User: This site mixes aromatic and aliphatic side chains with charged groups and exposed backbone. How does a binder cover the greasy parts while satisfying the polar ones? The target is an RHS repeat protein from Lachnospiraceae, possibly a single domain, and the binder is a nanobody.

Target: MSYIYDENGWLQEIKGELHSKGQTTEKVLRSYTYDTFGRLVKTVTTDYKKNDQTKTITYTYDNVGNRLKEDDGTTTTSYTYNGLDQLKTSTKKKELR

Starting nanobody: QVQLVESGGGLVQPGGSLRLSCAASGFTISEYVLYWVRQAPGKGPEWLSHMSPDGSDIKYTDSVKGRFTISRDNAKNTLYLQMNSLKPDDTAVYYCVALDLGERPGMYWGQGTQVTVSS

Structure prediction before any mutation:
Amino acid sequence: MSYIYDENGWLQEIKGELHSKGQTTEKVLRSYTYDTFGRLVKTVTTDYKKNDQTKTITYTYDNVGNRLKEDDGTTTTSYTYNGLDQLKTSTKKKELR
Amino acid sequence: QVQLVESGGGLVQPGGSLRLSCAASGFTISEYVLYWVRQAPGKGPEWLSHMSPDGSDIKYTDSVKGRFTISRDNAKNTLYLQMNSLKPDDTAVYYCVALDLGERPGMYWGQGTQVTVSS
């Protein structure tokens, strides 16, 4: 397991070794994308055992930086906050296609 | 619920030292990538240091290298930043940040602690 950081020190990729046909290759297991304020906005996870299937999660934030939503393409998790920016609720909804 | 609470900030003279603590609850810190970040008034966040989950990969930004030391106590579930040779330019709100590497990745920020370096 290798951790690759960007020039600003944020985790950019996780890599792992895959062993196939007597060969060892290093493959990206997950990648991370950040906005200009260092907030995580996207992850992409690849499952090499399931035909290189990917799972993408996106994250959105309010104007003061509180996380509002996480969306994995199937389920959206939404968050609300009180007037002191403290987490109040967390709600999961399965999205319709 | 994941929570990070920073403490240990305050007013200190140039050349002084402070030790910041970040108490974590709702998760095990040795399973996360851990960061110290600061934000001076009117500026964007500045990454200072990170620590890998097993503690073997530690890095610092150049402006704090040799003066600041990141460490943790897994038994207390607490991250630390030892700050020595403090300068007025180190004045900022200091945050700890944790990045979950699990099945549902996410990034969590503490509320911050104020450090003021002034004579």

Reply: It has to balance packing against hydrogen bonding across the target's strands and loops. All structures and binding effects here are computed predictions, not measurements. Numbering runs sequentially along each chain, without an antibody scheme. Substitutions are always in the nanobody, and each trial is compared with the template, the best design so far.

User: Does R104Y make it a weaker binder?

Reply: Not weaker, just equivalent in the prediction. In CDR3, Arg104 forms salt bridges with target Glu70 and Asp72 but sits near target Lys55. Tyrosine only grazes this patch, so losing attraction and repulsion together may even out.

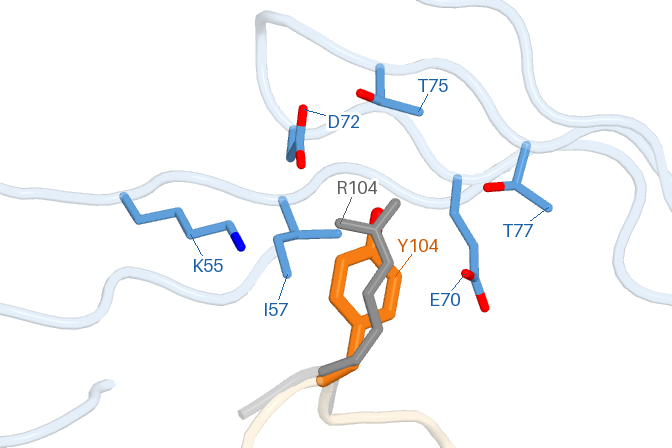
R104Y near target Lys55, Glu70 and Asp72, with the old side chain gray, the new one orange and target residues blue. Here and below, any dashes link polar atoms that lie close in one sampled model; a bond that most other predictions lack is treated as absent in the text.

User: Choose one label for Y35S/E103Y: beneficial, detrimental or neutral.

Reply: Detrimental, as modeled, with no reliable pose. Tyr35 in CDR1 rests on target Trp10 and hydrogen-bonds to target Leu11's backbone, while Glu103 in CDR3 only brushes target Arg30. Serine is probably too short to replace the ring, though neither substitution is isolated.

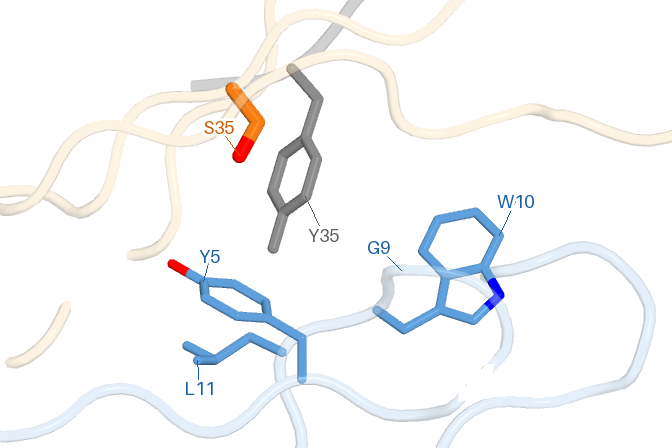
Y35S beside target Trp10 and Leu11.

User: Rate V33Y/L99Y/R104Y as a modification.

Reply: Very harmful, most likely: the model finds no convincing pose. Tyr104 alone is tolerated, so suspicion falls on crowding elsewhere. Val33 in CDR1 skims target Tyr5 and Leu11, and Leu99 in CDR3 fits against target Leu11 and Tyr32.

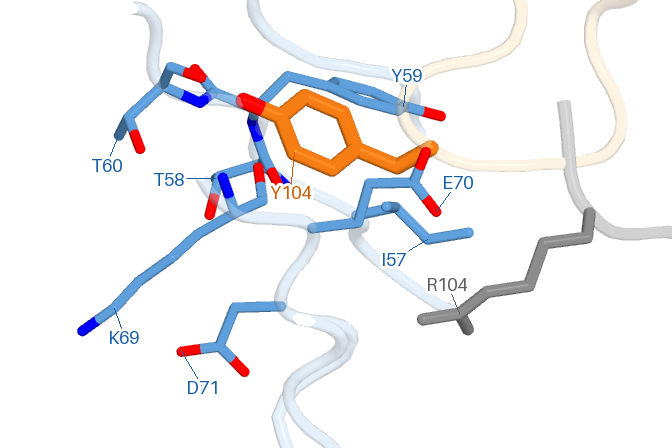
R104Y, overlaid on the template's pose, near target Ile57, Tyr59 and Glu70.

User: Is H50W/R104T stronger or weaker than the template?

Reply: Weaker, in the prediction. In CDR2, Trp50 still lies against target Tyr5 but loses histidine's hydrogen bond to target Gly9's backbone. Thr104 gives up the salt bridges without a replacement, and the nanobody's Tyr108 leaves target Arg67. Either substitution could be responsible.

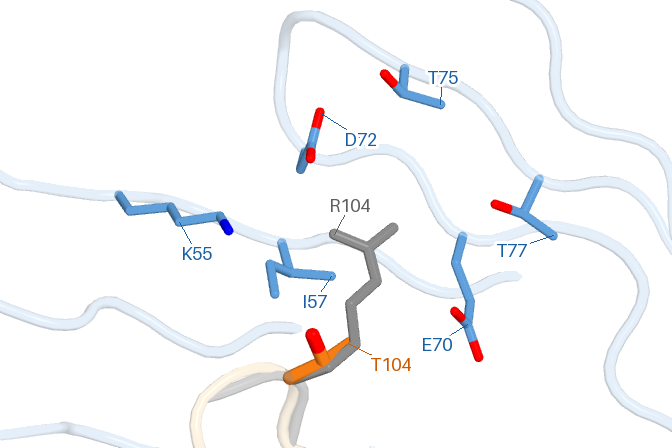
R104T near target Lys55, Glu70 and Asp72.

User: After Y108I, does the nanobody attach better?

Reply: No, it is expected to attach about as before. Tyr108 in CDR3 leans on target Arg67, whereas isoleucine finds no lasting partner. That contact appears dispensable.

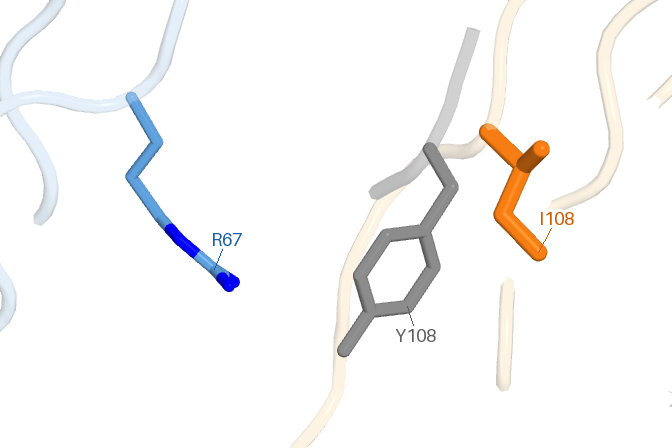
Y108I beside target Arg67.

User: Does V97I weaken binding?

Reply: No, predicted binding is equivalent. The longer CDR3 side chain turns a glancing touch on target Trp10 into real packing, but framework Trp109 loses its contact with that ring, which suggests an even trade.

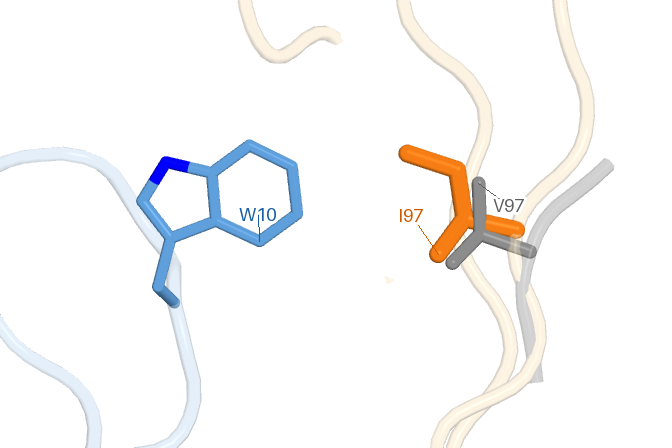
V97I beside target Trp10.

User: Which label fits L101F/P105N/G106R?

Reply: Strongly detrimental in the model, which settles on no dependable pose. In the template's CDR3, Leu101 contacts target Tyr3 and Ile14, and Pro105 nestles against target Arg30, Thr43 and Ile57. Losing proline's rigidity could matter, as could replacing Gly106 with a positive charge near target Arg67.

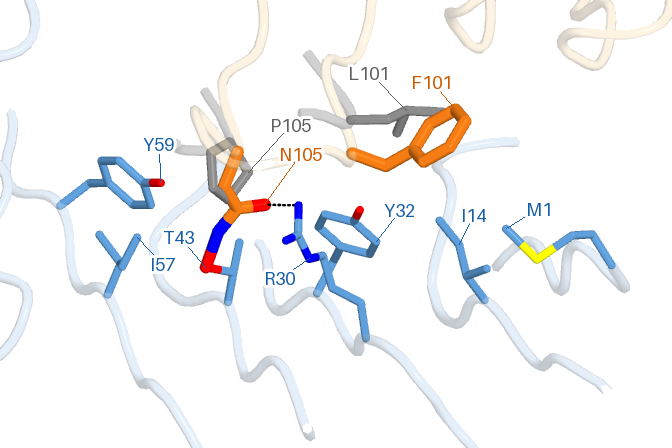
P105N and L101F near target Ile14, Arg30, Thr43 and Ile57.

User: How would you rate Y35H/L99S/Y108L?

Reply: Most likely very harmful, with no trustworthy pose predicted. Position 108 already tolerates isoleucine, so the likelier cause is that smaller, more polar residues at 35 and 99 uncover target Trp10, Leu11 and Tyr32.

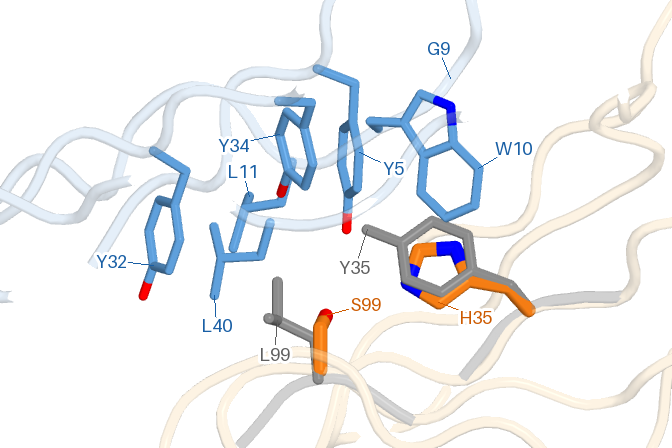
Y35H and L99S, overlaid on the template's pose, near target Trp10, Leu11 and Tyr32.

User: Is M107Q stronger or weaker?

Reply: Stronger, as computed, and it becomes the template. Met107 in CDR3 packs against target Trp10, Tyr34, Arg39 and Leu40. Glutamine gives up the aromatic contacts but hydrogen-bonds to the backbone of target Gly38 and Leu40, apparently satisfying polar groups that methionine cannot. The nanobody's Val97 also settles onto target Trp10.

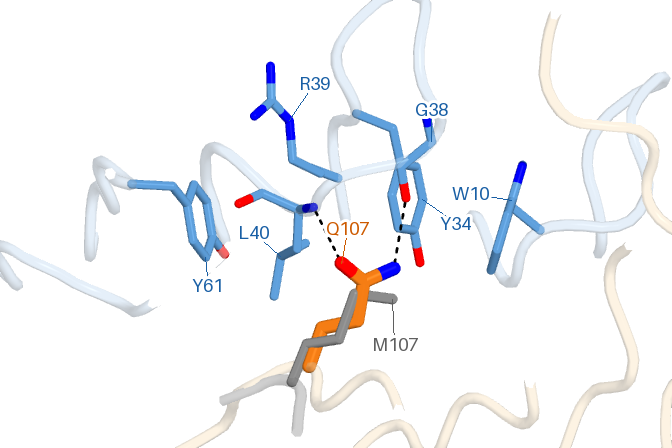
M107Q among target Trp10, Tyr34, Gly38, Arg39 and Leu40.

User: Does it attach better after P53Y/L99R/G106Y?

Reply: No, it is predicted to attach far less well, and its placement is uncertain. Arginine may put a charge into Leu99's greasy seat at target Leu11 and Tyr32. The new rings might also crowd target Tyr3, which Pro53 in CDR2 touches, or target Leu40 near Gly106.

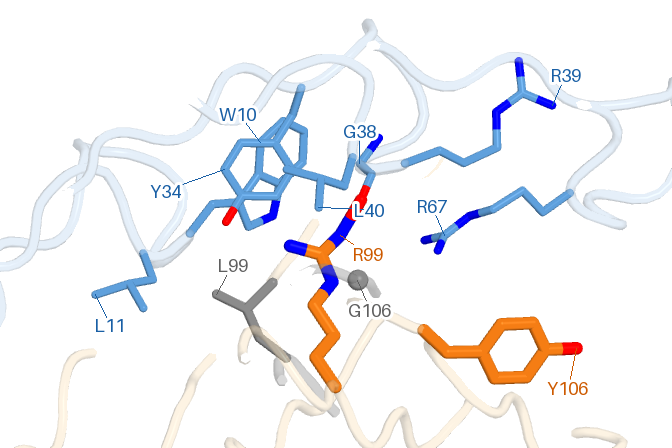
L99R and G106Y near target Leu11, Leu40 and Arg67.

User: Does P53D/G106M make it weaker?

Reply: Not weaker; predicted stronger, in fact, and both carry forward. Asp53 keeps proline's packing on target Tyr3 and adds a hydrogen bond to it. Met106 reaches target Arg67 and Glu70, which glycine does not, although the nanobody's Tyr108 loses a hydrogen bond to that arginine. Either substitution may supply the gain.

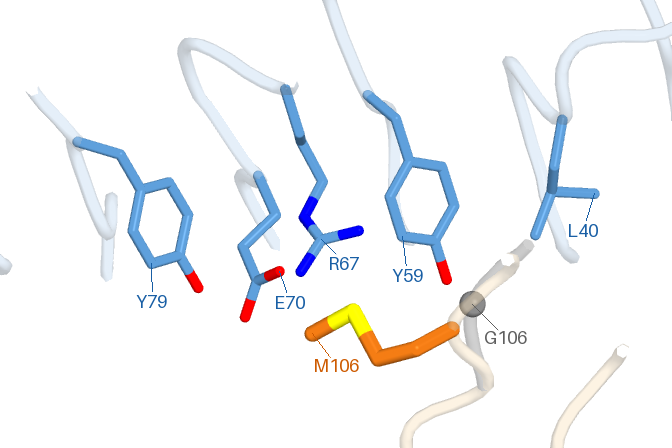
G106M near target Arg67 and Glu70.

User: Choose a label for V97I/L101I/R104Y.

Reply: Beneficial in the prediction, making this the template. Ile97 stays on target Trp10. Ile101 keeps its contact with target Tyr3 and backbone hydrogen bond to target Arg30, and picks up target Ile14. Tyr104 trades salt bridges for packing against target Ile57, Glu70 and Asp72. V97I and R104Y were individually neutral earlier, so Ile101 or the changed surroundings may explain the difference.

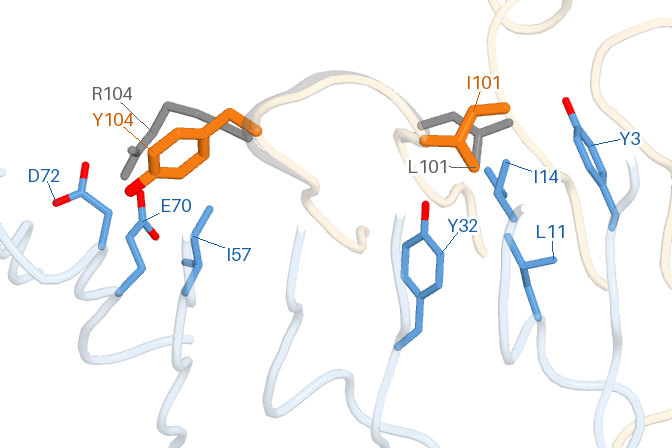
L101I and R104Y near target Tyr3, Ile14, Ile57, Glu70 and Asp72.

User: Rate D57W/Y104G.

Reply: Very harmful, most likely, going by the model. Asp57 in CDR2 hardly meets target Tyr5, and tryptophan gains no stable contact. Gly104 abandons all of tyrosine's packing and may loosen CDR3, the more plausible cause.

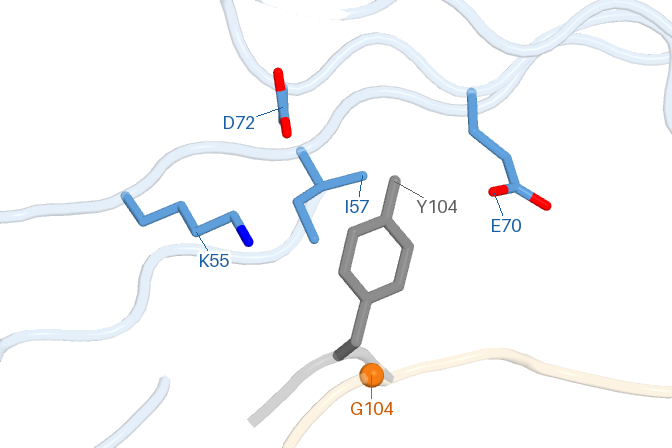
Y104G near target Ile57, Glu70 and Asp72.

User: Is D53E/I97F/Y104W stronger or weaker than the template?

Reply: Far weaker, as predicted, with no credible pose. Each substitution enlarges a residue already in contact: Asp53 with target Tyr3, Ile97 with target Trp10, and Tyr104 with target Ile57. Overfilling is plausible, but no single position can be blamed.

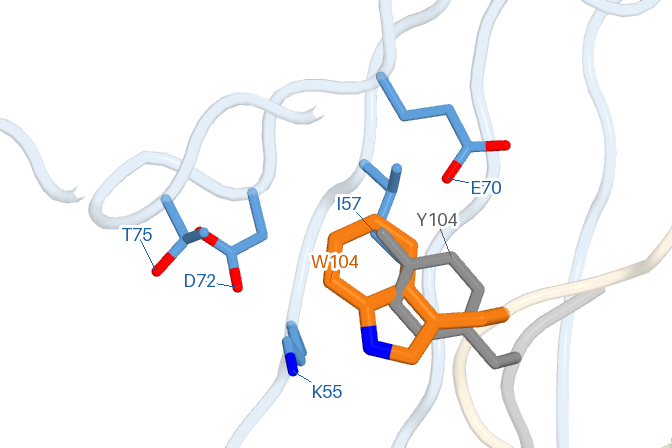
Y104W near target Ile57, Glu70 and Asp72.

User: After L99V/G102W, is attachment better?

Reply: No, modeled attachment is much poorer, and the pose moves. Val99 retains target Tyr32 but loses target Leu11. Trp102 forfeits glycine's backbone hydrogen bond to target Arg30, perhaps because this stretch of CDR3 cannot accommodate bulk.

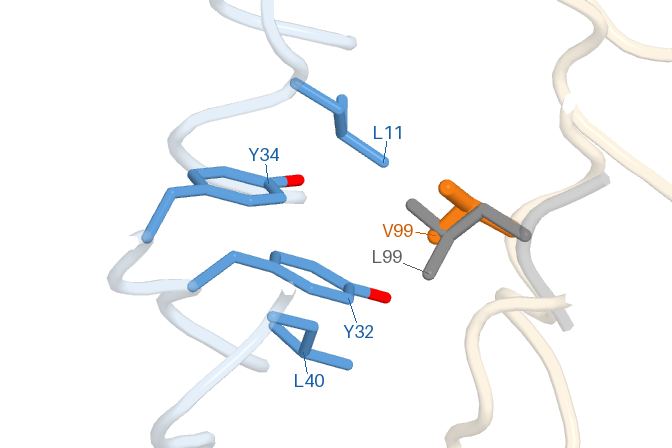
L99V near target Leu11 and Tyr32.

User: Does I97V weaken it?

Reply: No, it is computed to be equivalent, so Ile97 stays. Valine also packs against target Trp10, and framework Trp109 regains that ring. Either size appears to serve.

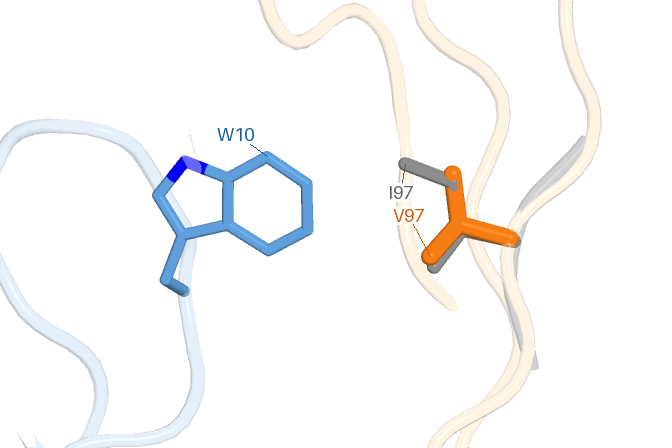
I97V beside target Trp10.

User: Which label fits I101L/Y104R/Q107M?

Reply: Strongly detrimental, by prediction. Leu101 loses target Ile14, and Arg104 exchanges tyrosine's packing for a salt bridge to target Glu70. Met107 recovers the aromatic contacts but sacrifices the hydrogen bonds to target Gly38 and Leu40. That agrees with the earlier M107Q trial, though all three reversions may contribute.

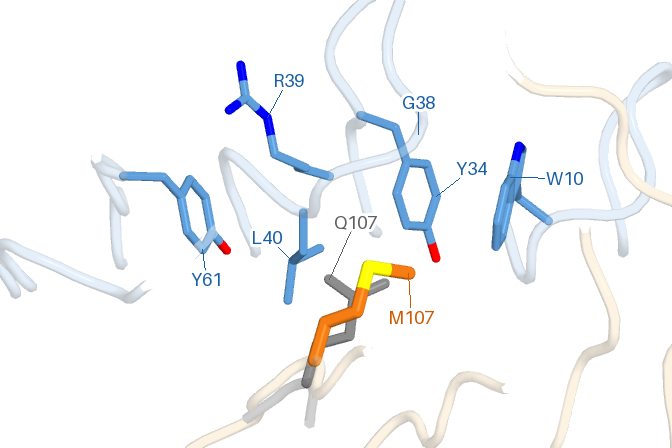
Q107M among target Trp10, Tyr34, Gly38 and Leu40.

User: Which design comes out best, and what does this target want?

Reply: The best carries P53D/V97I/L101I/R104Y/G106M/M107Q, with a confidently modeled interface and far better predicted binding than the start.

Final nanobody: QVQLVESGGGLVQPGGSLRLSCAASGFTISEYVLYWVRQAPGKGPEWLSHMSDDGSDIKYTDSVKGRFTISRDNAKNTLYLQMNSLKPDDTAVYYCIALDIGEYPMQYWGQGTQVTVSS

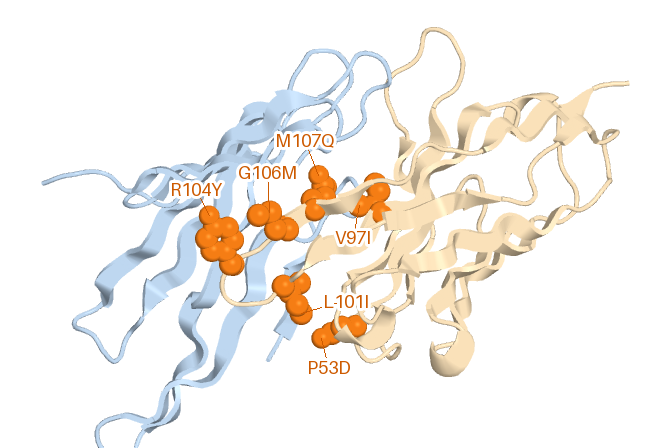
The final complex, target pale blue and nanobody pale orange, with side chains that differ from the start as orange spheres.

The predictions favor hydrophobic cover for target Trp10, Leu11 and Tyr32, supplied by the nanobody's Tyr35, Leu99 and valine or isoleucine at 97. They also favor hydrogen bonds to the target's backbone, from Tyr35, His50 and especially Gln107, the only substitution shown to help on its own.

With less certain individual credit, they favor a short hydrogen-bond acceptor at 53, isoleucine at 101, tyrosine at 104 and methionine at 106, while keeping Gly102 and Pro105. Position 108 appears forgiving.

They argue against replacing Leu99, shrinking Tyr35, stripping position 104 of its side chain, or adding bulky rings at 97 and 102, though each warning comes from combined substitutions.